User: How can a binder grip a patch of loops where exposed aromatic rings lie among acidic and basic side chains? The target is the F-box protein At2g02240-like from lamiids, possibly just one domain of it, and the binder is an 81-residue helical minibinder.

Target: MVYTINARDLVISHGNDPRYWKWHTDVPSGFEVAELVEVCWFDIRASVPARDLPRGSSYSTYLVFKLSAKPRGLEKATASVRFSEEKAKGTDNEGYTVSIDKSQDSKDPGIHPQPRSDGWKELNLGDFVNNRGRSSTVEARIFETSDTIWKSGIIIRGIEIRPN

Starting binder: MTFAERMRALLARLAREAGGDPDVFYERLYASLLRIEARGRFSRKDRRLLLLLRQYAERHERSGGPTIEEARRAFERQAAQ

In silico complex, binder last:
Amino acid sequence: MVYTINARDLVISHGNDPRYWKWHTDVPSGFEVAELVEVCWFDIRASVPARDLPRGSSYSTYLVFKLSAKPRGLEKATASVRFSEEKAKGTDNEGYTVSIDKSQDSKDPGIHPQPRSDGWKELNLGDFVNNRGRSSTVEARIFETSDTIWKSGIIIRGIEIRPN
Amino acid sequence: MTFAERMRALLARLAREAGGDPDVFYERLYASLLRIEARGRFSRKDRRLLLLLRQYAERHERSGGPTIEEARRAFERQAAQ
């Protein structure tokens, strides 16, 4: 079972402003996708009701995307998957360092994009066990919000949540 | 005066008029950005200054988060390169 959040259902900072994000249909696939023109505040989130996923199972969460010919500023970002209870407490789960484009860390067993059979890439945003109450939500997030790093060149298809 | 110098003066004026109230600052900043953007074409460098300030105004609208001084410091970092 795969739970899919399409790009239009993501919360994308500045996502409705065509100065920063262009929305179009990816012709080969038919998906409506969000293409990053240029921002400093790159921040993408999705929330899923815990009740929509089988309780007790373990899941992996993936950003599904591709890169334009010349991506910039996407070498390093922070990703997280957190329950609503964790967010409310303000826990210092800072998330995980990920690389969307080209990693310099050769020692890192780290989180890097993997190719998919459909020609897209996927990047693990985090794993979780669905072990909270029915009213909980799970938030997946990926962000890089430094105001000195301009980000461009990612094309977002969506987020997938799959049993692992 | 360069575009960056004009924008710096605008931010200083808006900060004074707001009297420390970021809601007033960002409301007026957003209105000023709309007028400036309507009037002309901009170099890439100047466009990035405008885009940065607009991102700050949108963050404030969404979350109430950025202070006046955060916006002004971010502007200076961008203006310096």

Advisor: It has to cover the rings while giving the polar groups around them suitable partners. All structures and binding outcomes here come from computation, not measurement. Each mutant is compared with the parent sequence, meaning the best design so far.

User: What happens with R48H and Y56I?

Advisor: The modelled interface improves, and both swaps are kept. On binder helix 3, Arg48 forms a salt bridge with target Glu38 but sits near the target's positive Arg72. His48 still rests against target Trp150 and hydrogen-bonds to both it and Glu38, plausibly with less repulsion. Ile56 gives up Tyr56's hydrogen bond to target Asp147. Neither swap can be credited alone.

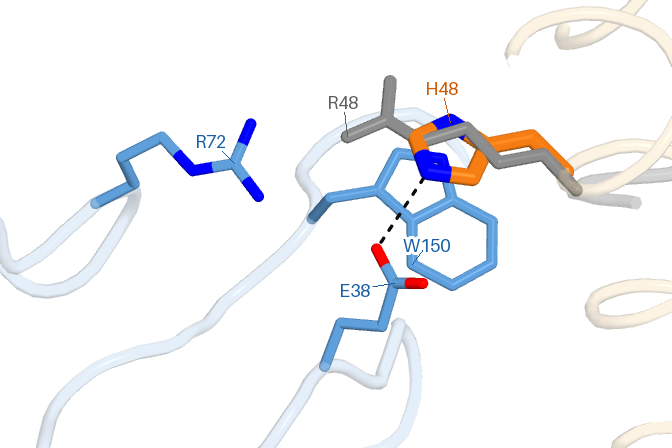
R48H beside target Glu38, Arg72 and Trp150, with the old side chain gray, the new one orange and target residues blue. Dashes in these pictures mark polar contacts in a single prediction; the text goes by what most predictions agree on, which may be fewer bonds.

User: And R54H with Q55Y?

Advisor: This mutant scores far below the parent sequence and has no reliable placement. Binder Arg54 lies against target Arg19, while Gln55 nestles among target His14, Tyr20 and Val39 and hydrogen-bonds to the backbone of Cys40 and Trp41. A bulky tyrosine probably cannot reproduce that fit, though His54 may contribute.

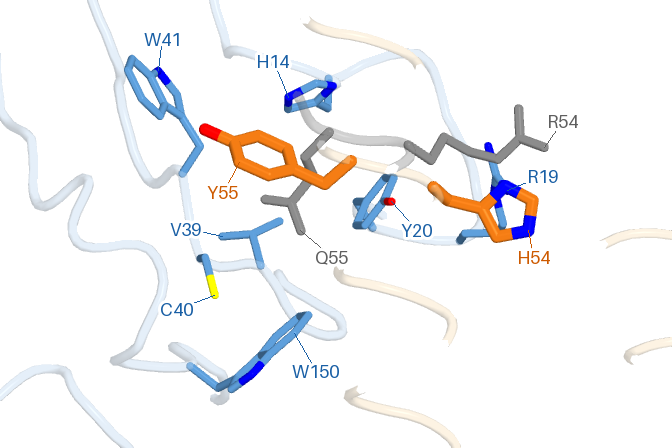
Q55Y and R54H with target His14, Arg19, Tyr20, Val39, Cys40 and Trp41.

User: What does L34E do?

Advisor: It is expected to help, and it joins the parent sequence. Neither leucine nor glutamate at this helix 2 position makes lasting contact with the target, so the contacts do not explain the gain.

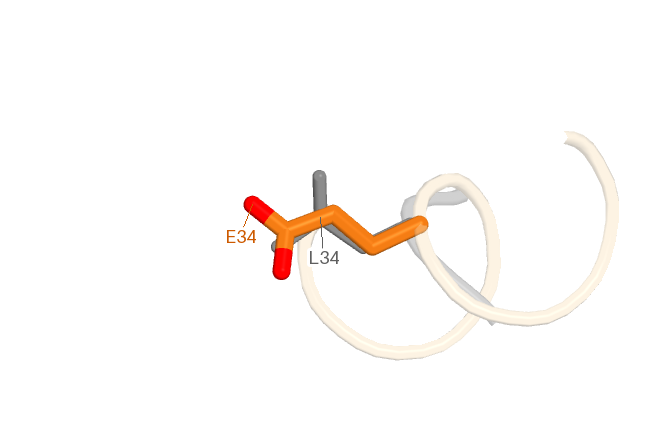
L34E, with no target residue near enough to draw.

User: How about L52K?

Advisor: The modelled interface deteriorates sharply, leaving no dependable binding mode. Leu52, on binder helix 3, sits against target Cys40 and Asp147. Lysine might seem a partner for that aspartate, but the likely cost of burying its charge makes a nonpolar side chain more suitable.

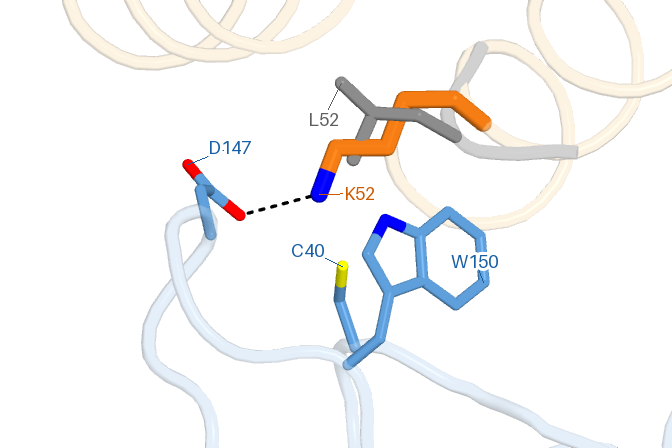
L52K near target Cys40, Asp147 and Trp150.

User: What about R47F plus R54A?

Advisor: The pair underperforms badly in silico, and its position on the target is uncertain. Binder Arg47 only grazes target Glu38, while Arg54 leans on target Arg19. Alanine removes a repulsive charge but offers little packing surface, and phenylalanine may forfeit a weak attraction to Glu38. Either could be responsible.

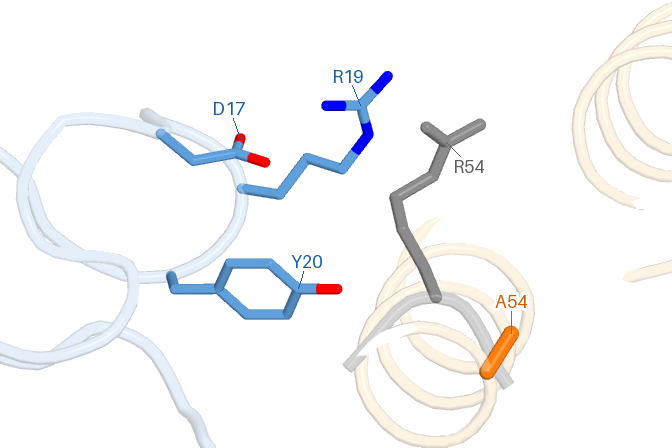
R54A laid onto the parent sequence's pose, with target Asp17, Arg19 and Tyr20.

User: And R47D with Q78W?

Advisor: These swaps are expected to hurt greatly, and no convincing complex emerges. Gln78, on binder helix 4, touches and hydrogen-bonds to target Trp150, where a large indole may not fit. Asp47 could also repel target Glu38.

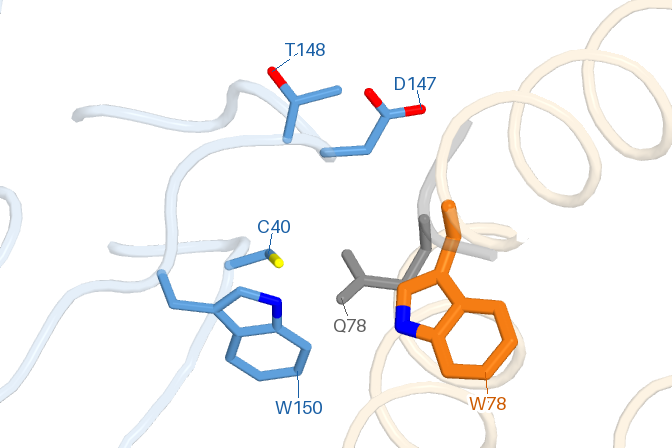
Q78W among target Cys40, Asp147, Thr148 and Trp150.

User: What comes of H48R and Q78Y?

Advisor: The mutant scores far below the parent sequence, without a settled orientation. Binder His48 and Gln78 both hydrogen-bond to target Trp150, so replacing them together may disrupt the fit around that ring. The starting design docks with Arg48, which casts suspicion on Tyr78 or the combination.

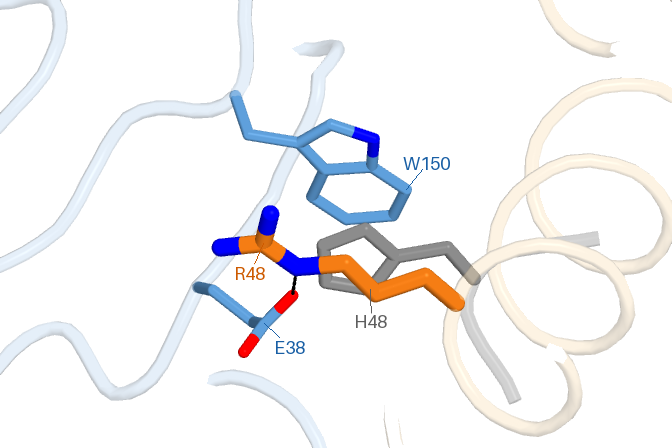
H48R beside target Glu38 and Trp150.

User: How does L52R fare?

Advisor: It underperforms severely in silico and cannot be placed with confidence. Like lysine, arginine brings a long, charged chain to where binder Leu52 meets target Cys40 and Asp147. This supports the idea of a snug spot suited to a nonpolar group.

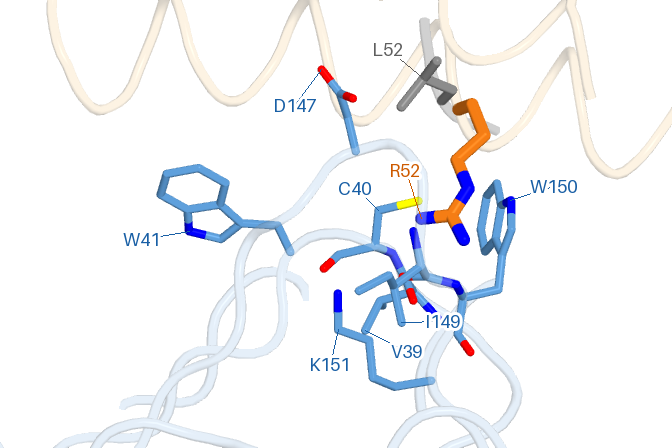
L52R laid onto the parent sequence's pose, with target residues including Cys40, Trp41, Asp147 and Trp150.

User: And Q55S?

Advisor: The modelled interface deteriorates drastically, with no trustworthy arrangement left. Binder Gln55 fits against target His14, Tyr20, Val39 and Cys40, and its amide bonds to the backbone of Cys40 and Trp41. Serine is polar too, but probably too short to reach. This lone swap shows that position 55 matters in its own right.

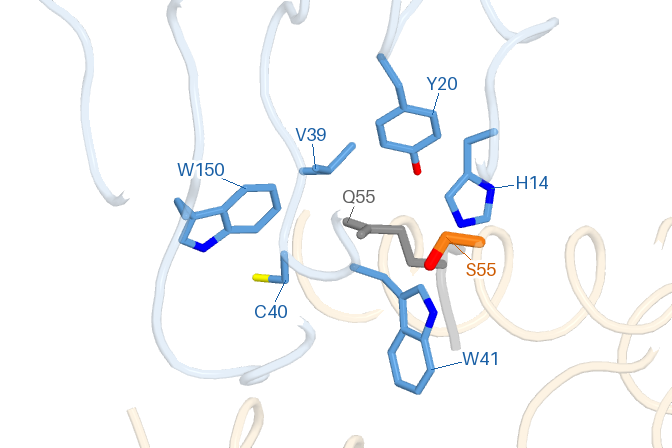
Q55S with target His14, Tyr20, Val39, Cys40 and Trp41.

User: What about E27A with R54L?

Advisor: This mutant scores far above the parent sequence, and both swaps are carried forward. Binder Leu54 keeps Arg54's packing against target Arg19 without the like charge, and binder Glu34 now forms a salt bridge with Arg19. Keeping bulk while removing repulsion is a plausible explanation, consistent with alanine's poor showing. Position 27, on helix 2, has no stable target contact before or after, but its contribution cannot be excluded.

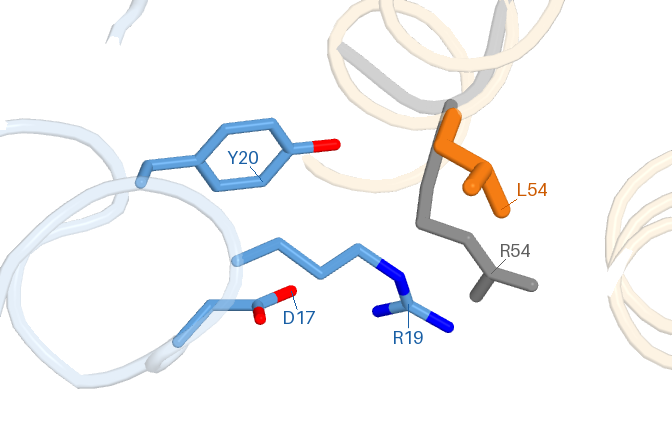
R54L beside target Asp17, Arg19 and Tyr20.

User: How do L52M and S63Y do?

Advisor: Together they are expected to hurt. Binder Met52 keeps leucine's contacts with target Cys40 and Asp147. Tyr63 brushes target Ser13, where Ser63 has no regular partner, and binder Glu37 gains packing against target Arg19. These contacts do not explain the decline, though flexible methionine may fit less well than leucine.

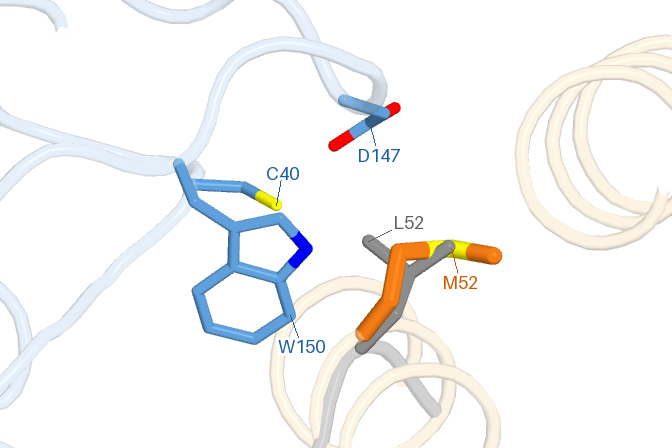
L52M near target Cys40, Asp147 and Trp150.

User: And Y30G with E37D?

Advisor: The mutant scores far below the parent sequence, and its docking becomes uncertain. On binder helix 2, Glu37 forms a salt bridge with target Arg19, which Tyr30 just skims. Aspartate may be too short for that bridge, and glycine may destabilize the helix. The two effects cannot be separated.

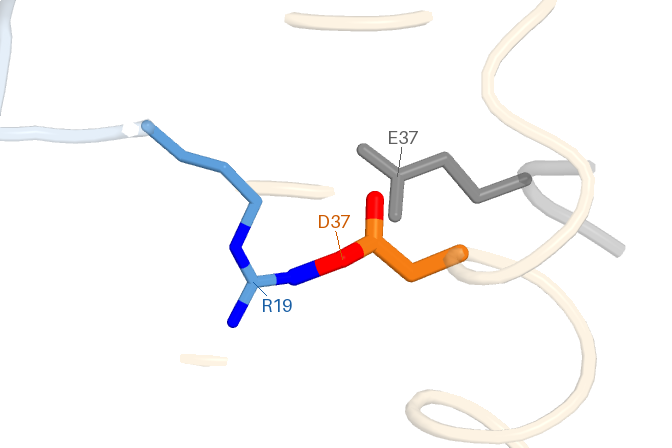
E37D with target Arg19.

User: What do E58Q and R77Y do?

Advisor: The modelled interface deteriorates. Binder Glu58 hydrogen-bonds to target His14 despite lying near the negative Asp17, whereas Gln58 bonds to target Asp17 and Tyr20. Tyr77 rests on target Thr148, giving up Arg77's salt bridge to Asp147. That aspartate gains a bridge from binder Arg59 and a backbone hydrogen bond from Gln78, but loses contact with Ala74. Binder Gln55 reaches target Trp150, while Leu51 loses its backbone hydrogen bond to target Tyr20. The gains apparently fail to offset the losses.

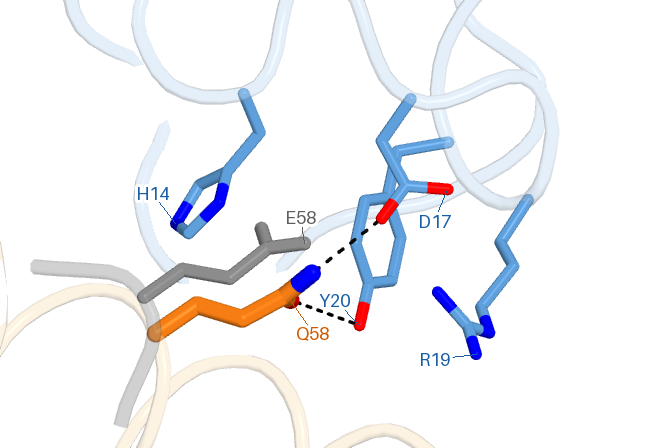
E58Q among target His14, Asp17, Arg19 and Tyr20.

User: What about E58R and R59F?

Advisor: The mutant scores about level with the parent sequence, which stays. Binder Glu58's hydrogen bond to target His14 and Arg59's contact with target Trp41 disappear, and both new side chains only graze His14. Those interactions may be dispensable, or the swaps may offset each other.

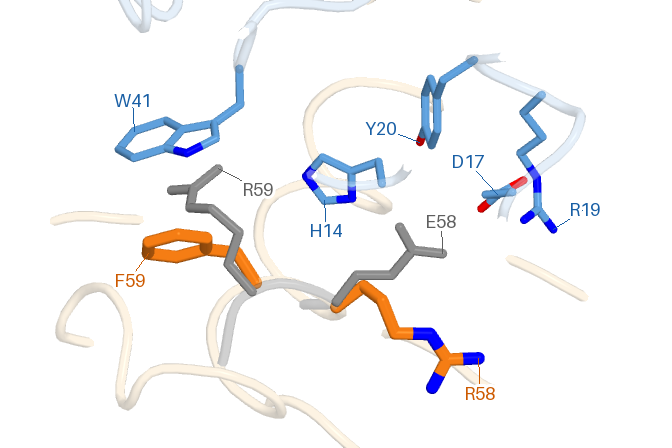
E58R and R59F with target His14, Asp17, Arg19, Tyr20 and Trp41.

User: And E58Q with R77K?

Advisor: It underperforms in silico. Binder Gln58 again turns to target Asp17 and Tyr20, and Leu51 again loses its backbone bond. Lys77 keeps the positive charge but lies against target Thr148 instead of bridging to Asp147. New packing of binder Glu37 on target Arg19 and Gln55 on Trp150 seems not to compensate. Both mutants at position 77 carry E58Q, so the cause remains ambiguous.

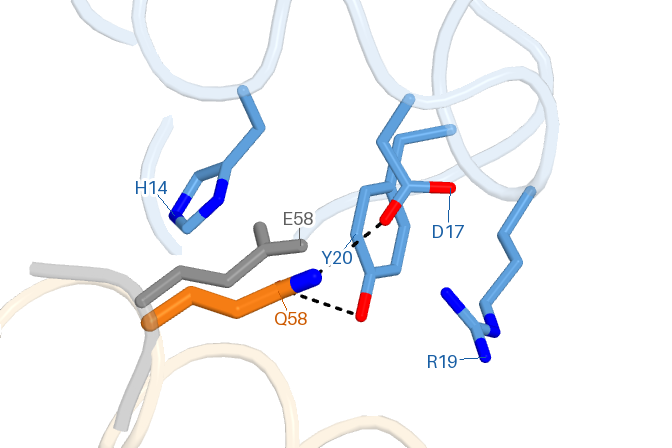
E58Q beside target His14, Asp17, Arg19 and Tyr20.

User: Which design comes out best overall?

Advisor: The one carrying E27A, L34E, R48H, R54L and Y56I. It scores far above the start, and its interface is predicted with confidence.

Final binder: MTFAERMRALLARLAREAGGDPDVFYARLYASLERIEARGRFSRKDRHLLLLLLQIAERHERSGGPTIEEARRAFERQAAQ

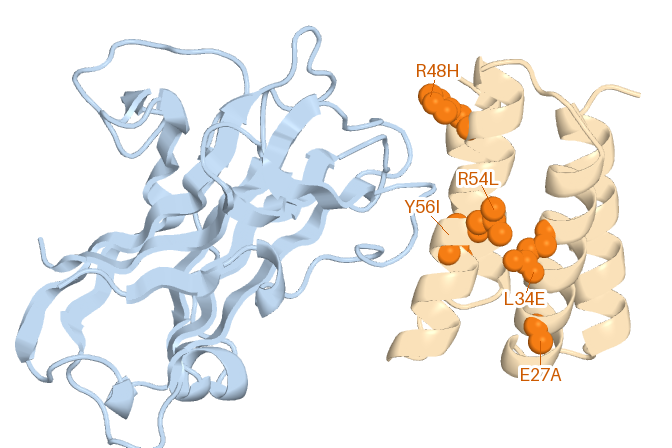
The final complex, with the target pale blue, the binder pale orange and side chains that differ from the start as orange spheres.

User: So what does this target want from a binder?

Advisor: The predictions favor an interface centered on binder helix 3. Gln55 supplies an amide long enough to reach the target backbone, and Leu52 provides nonpolar bulk against target Cys40. Leu51, never swapped, lies against target Arg19, Tyr20, Glu38 and Trp150.

Around that core, they favor meeting target Arg19 with the binder's uncharged Leu54 and acidic Glu34 and Glu37. Target Trp150 takes hydrogen bonds with binder His48 and Gln78, and target Asp147 pairs with binder Arg77. These preferences are less certain because most come from paired swaps.

The predictions argue most clearly against positive charge at binder position 52 and a short side chain at 55. More tentatively, they disfavor large aromatics at 55 or 78, and a shortened acid at 37 combined with glycine in helix 2.